Designing a minibinder against MoaE

The binder covers a surface of MoaE where helices, strands and loops meet, mixing aromatic and other nonpolar side chains with charged ones. This target is a molybdenum cofactor biosynthesis protein from a Schekmanbacteria bacterium.

Target sequence: MGDFDMYKITKEDIDINEIIKKVASERAGAIVTFLGVTRAIDEGDERRISYLDYDAYPEMAEEQMKKIGEEAKSKFKIAEVCVYHKIGRVNVGEASVGIAVSSPHREDGFLACKYIIDRIKEITPIWKKEVWEGGEQWKGKE

Starting binder, 80 residues: MYEKKQLGEIAFIFKNAKKFYRFTPDIEEVDGERKEIYKVVIYEKINGSWDVVAVEKTEDKEEYKKAIKEVEEIFKKEDQ

Backbone model:
């Protein structure tokens, strides 16, 4: 029951405060967060992004995110993990993904948070289309 | 009976009830250098849940394109 609330694909804007509240724990002295935010300018790219359009297989993505959270709990001394990923349109300056990790001490919180976002980008069935003035391209070029 | 999504000229998804292949080019940094990497993530449905069974990467675009064609043929045969 609670695990399904902790890993979500959503069309709603990311509310980092909600995510932070979900990882509260009596055993935690630290909460570490990550927000993946859409930027207009990427290093080395002269095109200016207008927005990103994310799509996913929601059930599979939530399954993979849950497995990743469980991996992090087994590898690091942490208490709770919450991950929301938005699908649909994400404008410049808006978050597409929010992660919070609670832990007794800060070092494992930072390590776990980085592990989680790296694993999400590696294996989750979430993809995006970059849209700019004059064109568009799905992530993966060409 | 199987699903094929084309997400660009060289990005594809193949999925049926038991198998899911995601082919995506990406850019990865190695020692501060950005490299174009061609990646496939392979999932199988095991005991009602999707497990990642392999992540394969290559810098060789032609090997990647060949793999896409081979996987598509496998899915076509299984759909029969």
């Amino acid at each position: 029951m609670g695990d399904f609330d902790m890993y979500k694909i959503t069309k709603e804007d990311i509310d980092i405060n909600e995510i932070i509240k979900k990882v509260a724990s009596e055993r935690a002295g630290a909460i570490v967060t990550f927000l993946g935010v859409t930027r207009a300018i990427d290093e080395g790219d002269e095109r200016r992004i207008s927005y990103l359009d994310y799509d996913a297989y929601p059930e599979m993505a939530e399954e993979q995110m849950k497995k990743i959270g469980e991996e992090a709990k087994s590898k690091f001394k942490i208490a709770e993990v919450c991950v929301y990923h938005k699908i649909g349109r994400v404008n410049v300056g808006e978050a597409s993904v929010g992660i919070a990790v609670s832990s007794p001490h800060r070092e494992d919180g930072f390590l776990a948070c980085k592990y989680i976002i790296d694993r999400i980008k590696e294996i989750t069935p979430i993809w995006k289309k970059e849209v700019w003035e004059g064109g568009e391209q799905w992530k993966g070029k060409e | 009976m199987y699903e094929k999504k084309q997400l660009g000229e060289i990005a594809f998804i193949f999925k049926n009830a038991k198998k899911f292949y995601r082919f995506t080019p990406d850019i990865e940094e190695v020692d501060g250098e950005r490299k174009e990497i061609y990646k496939v993530v392979i999932y199988e449905k095991i005991n009602g849940s999707w497990d990642v069974v392999a992540v394969e990467k290559t810098e060789d675009k032609e090997e990647y394109k060949k793999a896409i064609k081979e996987v598509e043929e496998i899915f076509k045969k299984e759909d029969q």

Every structure and outcome here is a computed prediction, and none has been tested experimentally. Each trial makes one or more mutations in the running best, which is initially the starting binder.

What does E to K at position 28 do? Predicted binding is reduced. The binder's E28, on strand 3, lies near the like-charged target E122, but lysine forms no lasting contact in its place. Contacts elsewhere are both gained and lost, leaving the cause unclear.

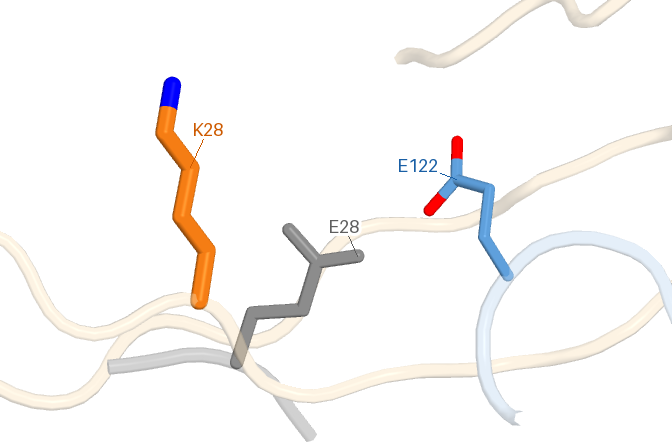
E to K at position 28 near target E122, with the old side chain gray, the new one orange and target residues blue. These views use one predicted model apiece and draw its polar contacts as dashes; some don't hold up in repeat predictions, and the text doesn't count them.

How does the binder fare with P to S at position 25, W to I at position 50 and K to Y at position 61? Computed binding drops sharply, and the binder can no longer be placed reliably. Of the replaced residues, only W50 on strand 5 has steady contacts, resting on target M60 and hydrogen bonding through its backbone to Q64 and K67. Its loss is the likeliest cause, though not an isolated one.

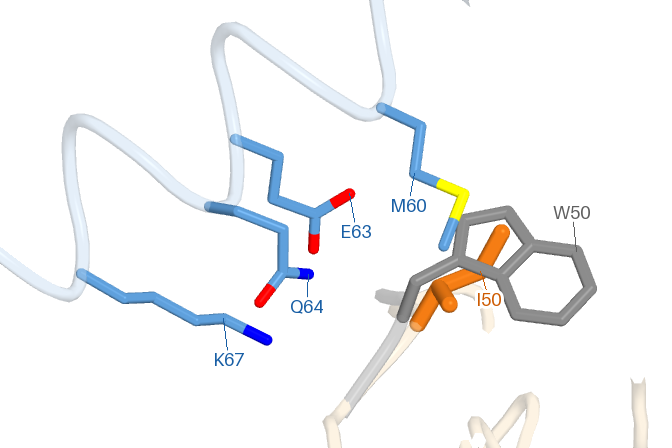
W to I at position 50, with target M60, E63, Q64 and K67.

What follows from I to N at position 10? Predicted binding is greatly improved, and this becomes the running best. Neither side chain on strand 2 steadily touches the target, so the effect seems indirect. Elsewhere, binder K5 meets target W127, binder L7 meets target G140, and binder R22 hydrogen bonds to the backbone of target I126.

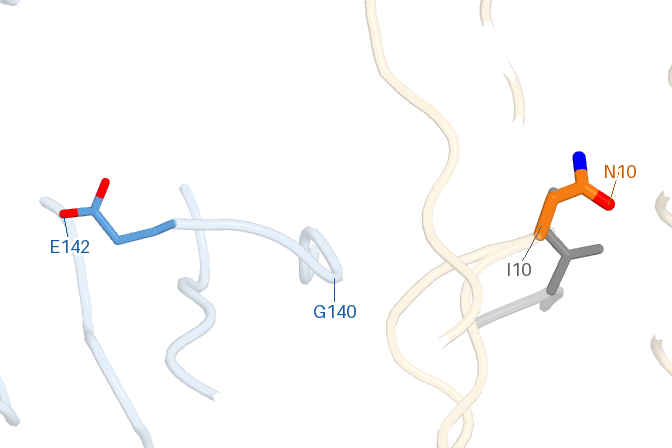
I to N at position 10, with target G140 and E142.

What about R to F at position 22 with D to N at position 26? The calculation favors the pair, and both are carried forward. On strand 3, binder R22 hydrogen bonds to the target backbone at T124, I126 and G140, whereas F22 lies against target P125 and W127, whose rings plausibly suit a phenyl group. Binder N26 gives up the salt bridge that aspartate makes with target K141. The two effects cannot be separated.

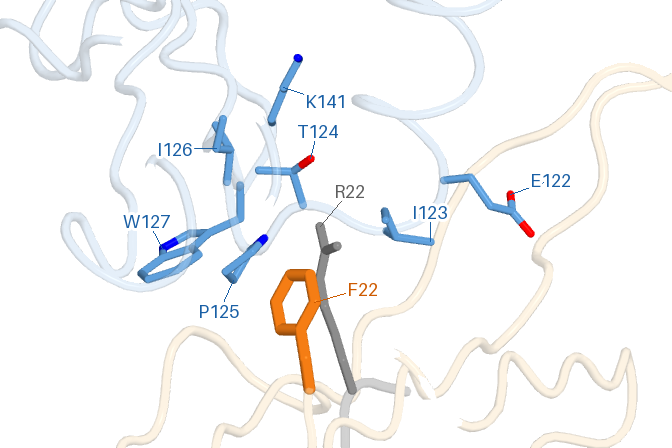
R to F at position 22, with target E122 through W127 and K141.

How do F to I at position 20 and V to A at position 52 perform? Computed binding goes down. Binder F20 on strand 3 spans target Y57, M60 and P125, while isoleucine reaches only M60. On strand 5, alanine still touches target I123. Both side chains shrink, probably burying less nonpolar surface.

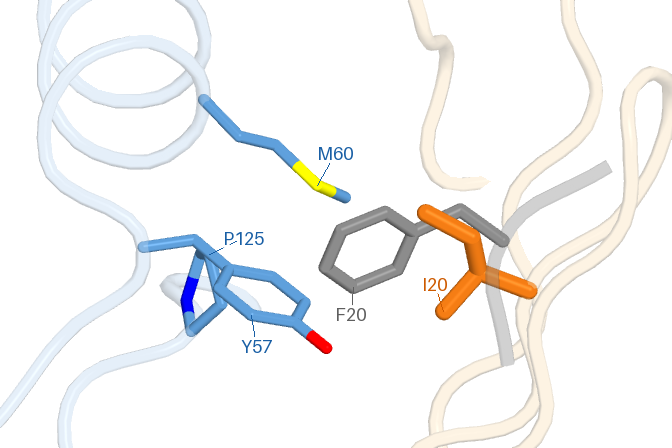
F to I at position 20, with target Y57, M60 and P125.

What does V to I at position 55 bring? Predicted binding is essentially unchanged, so valine stays. Either strand 5 side chain leans on target E122, and the extra carbon finds no new partner.

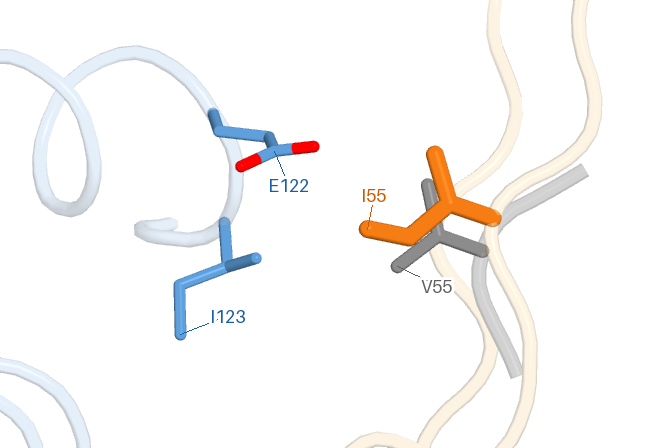
V to I at position 55, with target E122 and I123.

What if L to Y at position 7 accompanies F to I at position 20? The pair is strongly disfavored by the calculation. Tyrosine on binder strand 1 keeps leucine's contact with target W127, while isoleucine again loses target Y57 and P125. This suggests a need for the broad ring at position 20, although that mutation is not tested alone.

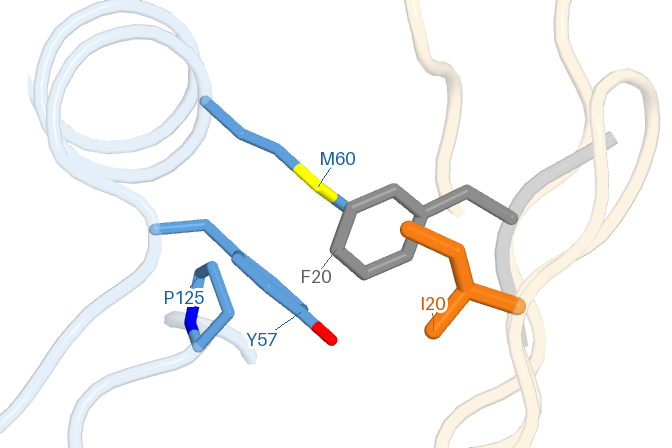
F to I at position 20, beside target Y57, M60 and P125.

What comes of K to R at position 15 with F to H at position 22? They are predicted to diminish binding. Arginine on binder strand 2 rests on target Y57 as lysine does. Histidine only grazes the target stretch from T124 to W127, so its smaller, more polar ring may cover the patch less well.

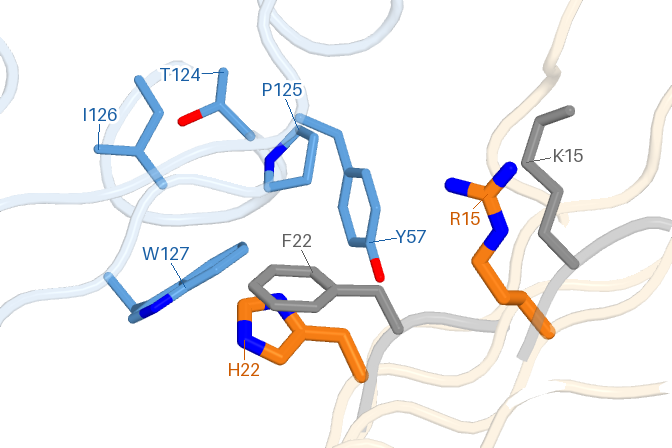
F to H at position 22 and K to R at position 15, with target Y57 and T124 through W127.

How about L to I at position 7, W to K at position 50 and V to Y at position 52? Predicted binding is greatly reduced. Binder I7 still meets target W127, but the pose moves. Binder K50 loses tryptophan's contacts with target M60, E63, Q64 and K67, and binder Y52 loses target I123. Disrupting strand 5's fit against the target helices is a likely explanation.

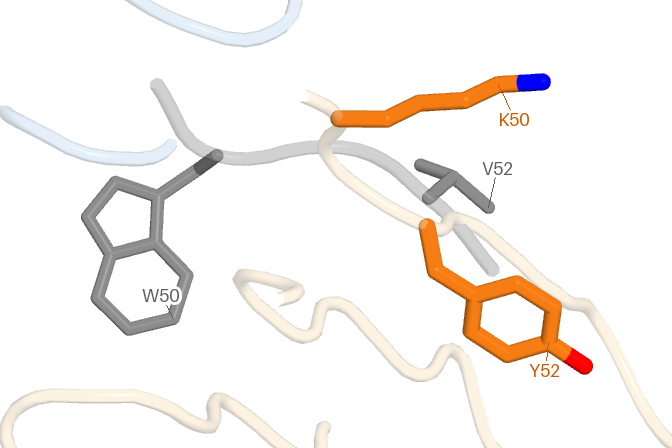
W to K at position 50 and V to Y at position 52, with the old binder laid onto the new pose and no target residue near enough to draw.

What happens with N to I at position 10, A to V at position 11 and I to L at position 13? Computed binding goes up, and all three enter the running best. The binder settles differently, with the restored I10 against target W127, W138 and K139, where asparagine has no steady partner. Binder V11, like the alanine it replaces, makes no lasting contact, and position 13 releases target Y57 and W127, which binder F12 takes up. Isoleucine's value at position 10 thus seems to depend on its neighbors and the pose.

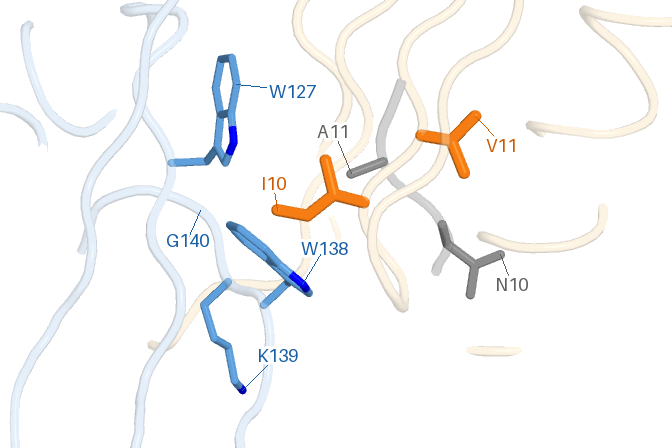
N to I at position 10 and A to V at position 11, with target W127, W138, K139 and G140.

What is the effect of I to T at position 10 with F to Y at position 14? Computed binding falls steeply. Threonine loses target W127 and W138 and only brushes K139, while tyrosine loses phenylalanine's contact with target Y57. Each puts a hydroxyl on strand 2 where nonpolar packing appears to be preferred.

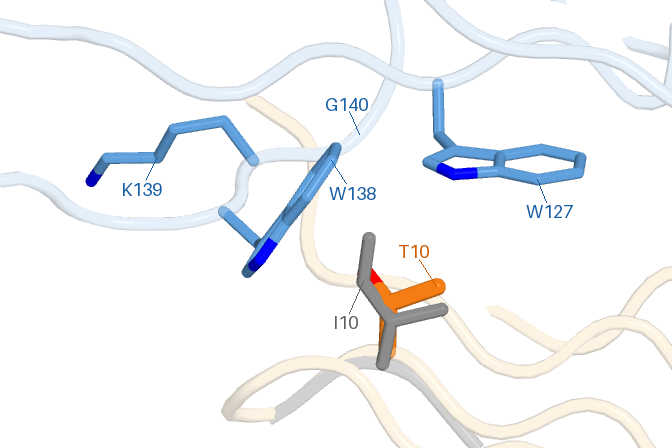
I to T at position 10, with target W127, W138, K139 and G140.

How do L to W at position 7 and R to H at position 34 fare? The calculation strongly disfavors them. Tryptophan, like leucine, touches target W127 and W138, but binder F12 loses target Y57. On strand 4, histidine drops arginine's salt bridge to target D42, along with its closeness to the like-charged R39. Either added bulk or the lost bridge could be responsible.

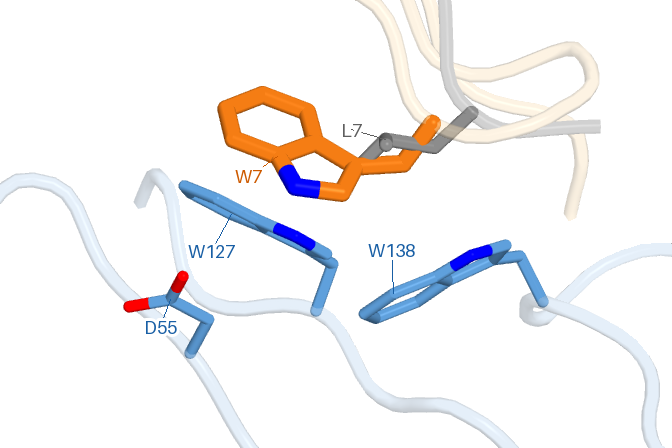
L to W at position 7, with target D55, W127 and W138.

What does P to D at position 25 do? Computed binding stays about level, and proline is retained. Aspartate on strand 3 trades packing against target K139 for a salt bridge with it, apparently an even exchange. The backbone hydrogen bond to target G140 persists.

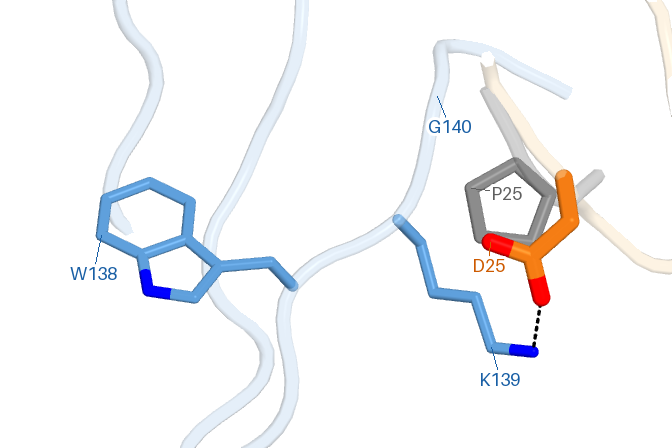
P to D at position 25, with target W138, K139 and G140.

What about F to E at position 22? This mutation is predicted to diminish binding. Glutamate still touches target P125 but loses W127. Made alone, the change supports the inference that this patch prefers a nonpolar ring to a charge.

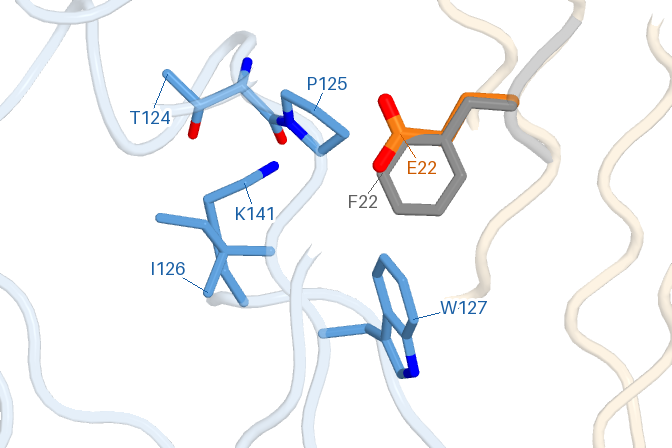
F to E at position 22, with target T124 through W127 and K141.

What follows from K to R at position 5? Predicted binding is much the same, so lysine stays. On strand 1, lysine skims target Y57 and W127, whereas arginine hydrogen bonds to Y57. That bond may do little more than replace one with water.

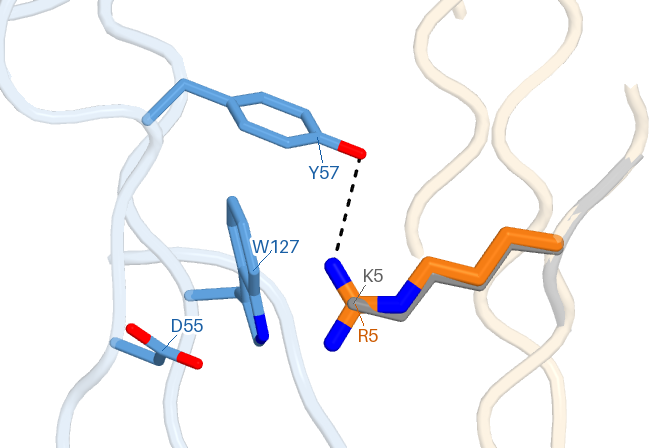
K to R at position 5, with target D55, Y57 and W127.

How does I to N at position 10 perform alongside D to Q at position 51? Predicted binding is sharply reduced. Asparagine loses target W127, W138 and K139, and glutamine on strand 5 loses the salt bridge to target K67. Binder L13 takes over target Y57 and W127 as binder F12 and F14 disengage. The earlier gain from N10 does not recur, perhaps because its neighbors differ or because D51 is lost too.

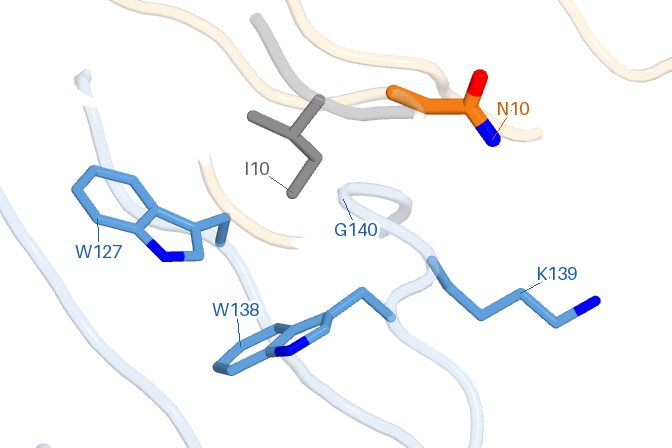
I to N at position 10, with target W127, W138, K139 and G140.

What comes of L to D at position 7 with F to Y at position 14? Computed binding goes far down. Aspartate hydrogen bonds to target W127 and still touches W138, but replaces a nonpolar side chain with a negative charge near target D55. Binder Y14 again loses target Y57, so both mutations may contribute.

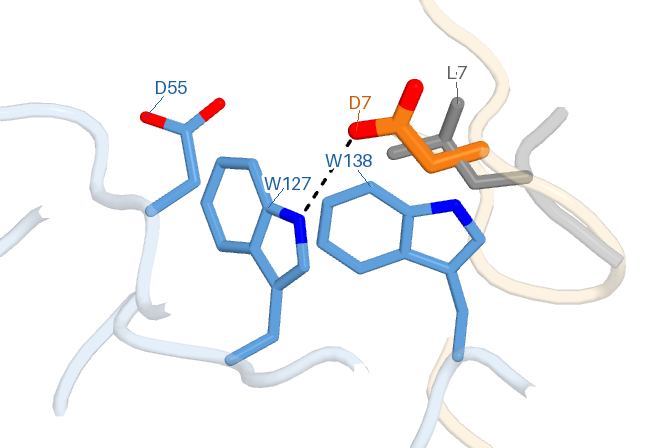
L to D at position 7, with target D55, W127 and W138.

What happens with G to Y at position 8, S to Q at position 49 and W to P at position 50? The set is predicted to diminish binding greatly. Tyrosine, in a binder loop, reaches target K139, but neighboring binder L7 loses target W127 and W138. Glutamine drops serine's hydrogen bond to target K67. Proline keeps target M60 and Q64 but loses backbone hydrogen bonds to E63 and K67, perhaps partly because it has no amide hydrogen.

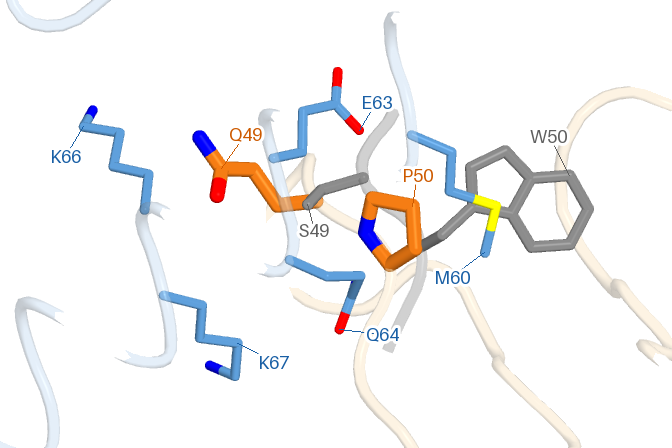
W to P at position 50 and S to Q at position 49, with target M60, E63, Q64, K66 and K67.

The overall best carries A to V at position 11, I to L at position 13, R to F at position 22 and D to N at position 26, with position 10 back at isoleucine. Its predicted binding is greatly improved over the start, and its interface is modelled with confidence.

Final sequence: MYEKKQLGEIVFLFKNAKKFYFFTPNIEEVDGERKEIYKVVIYEKINGSWDVVAVEKTEDKEEYKKAIKEVEEIFKKEDQ

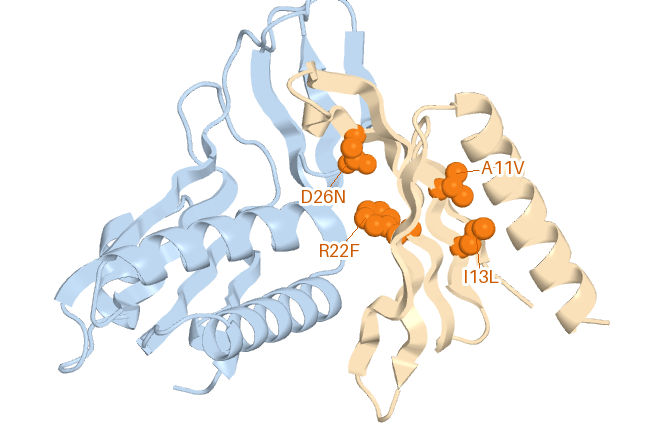
The whole final complex, with the target pale blue, the binder pale orange and side chains that differ from the start as orange spheres.

The predictions favor nonpolar cover for the target's rings: binder L7 and I10 on target W127 and W138, and binder phenylalanines at positions 12, 14, 20 and 22 across target Y57, M60, P125 and W127. Along the target helices, they favor keeping the binder's aromatic Y43 and W50 on M60 and its compact V52 on I123. Polar partners complete the interface, with binder S49 and D51 meeting target K67 and binder R34 meeting target D42. Many of these preferences rest on combined mutations or contacts alone, and that for I10 holds only in the final arrangement of strand 2.

The calculation disfavors designs that put polar or charged residues at position 22, shrink F20, add a hydroxyl to F14, replace W50, or place a bulky ring or an acid at position 7. An extra hydrogen bond or salt bridge does not by itself ensure a predicted gain.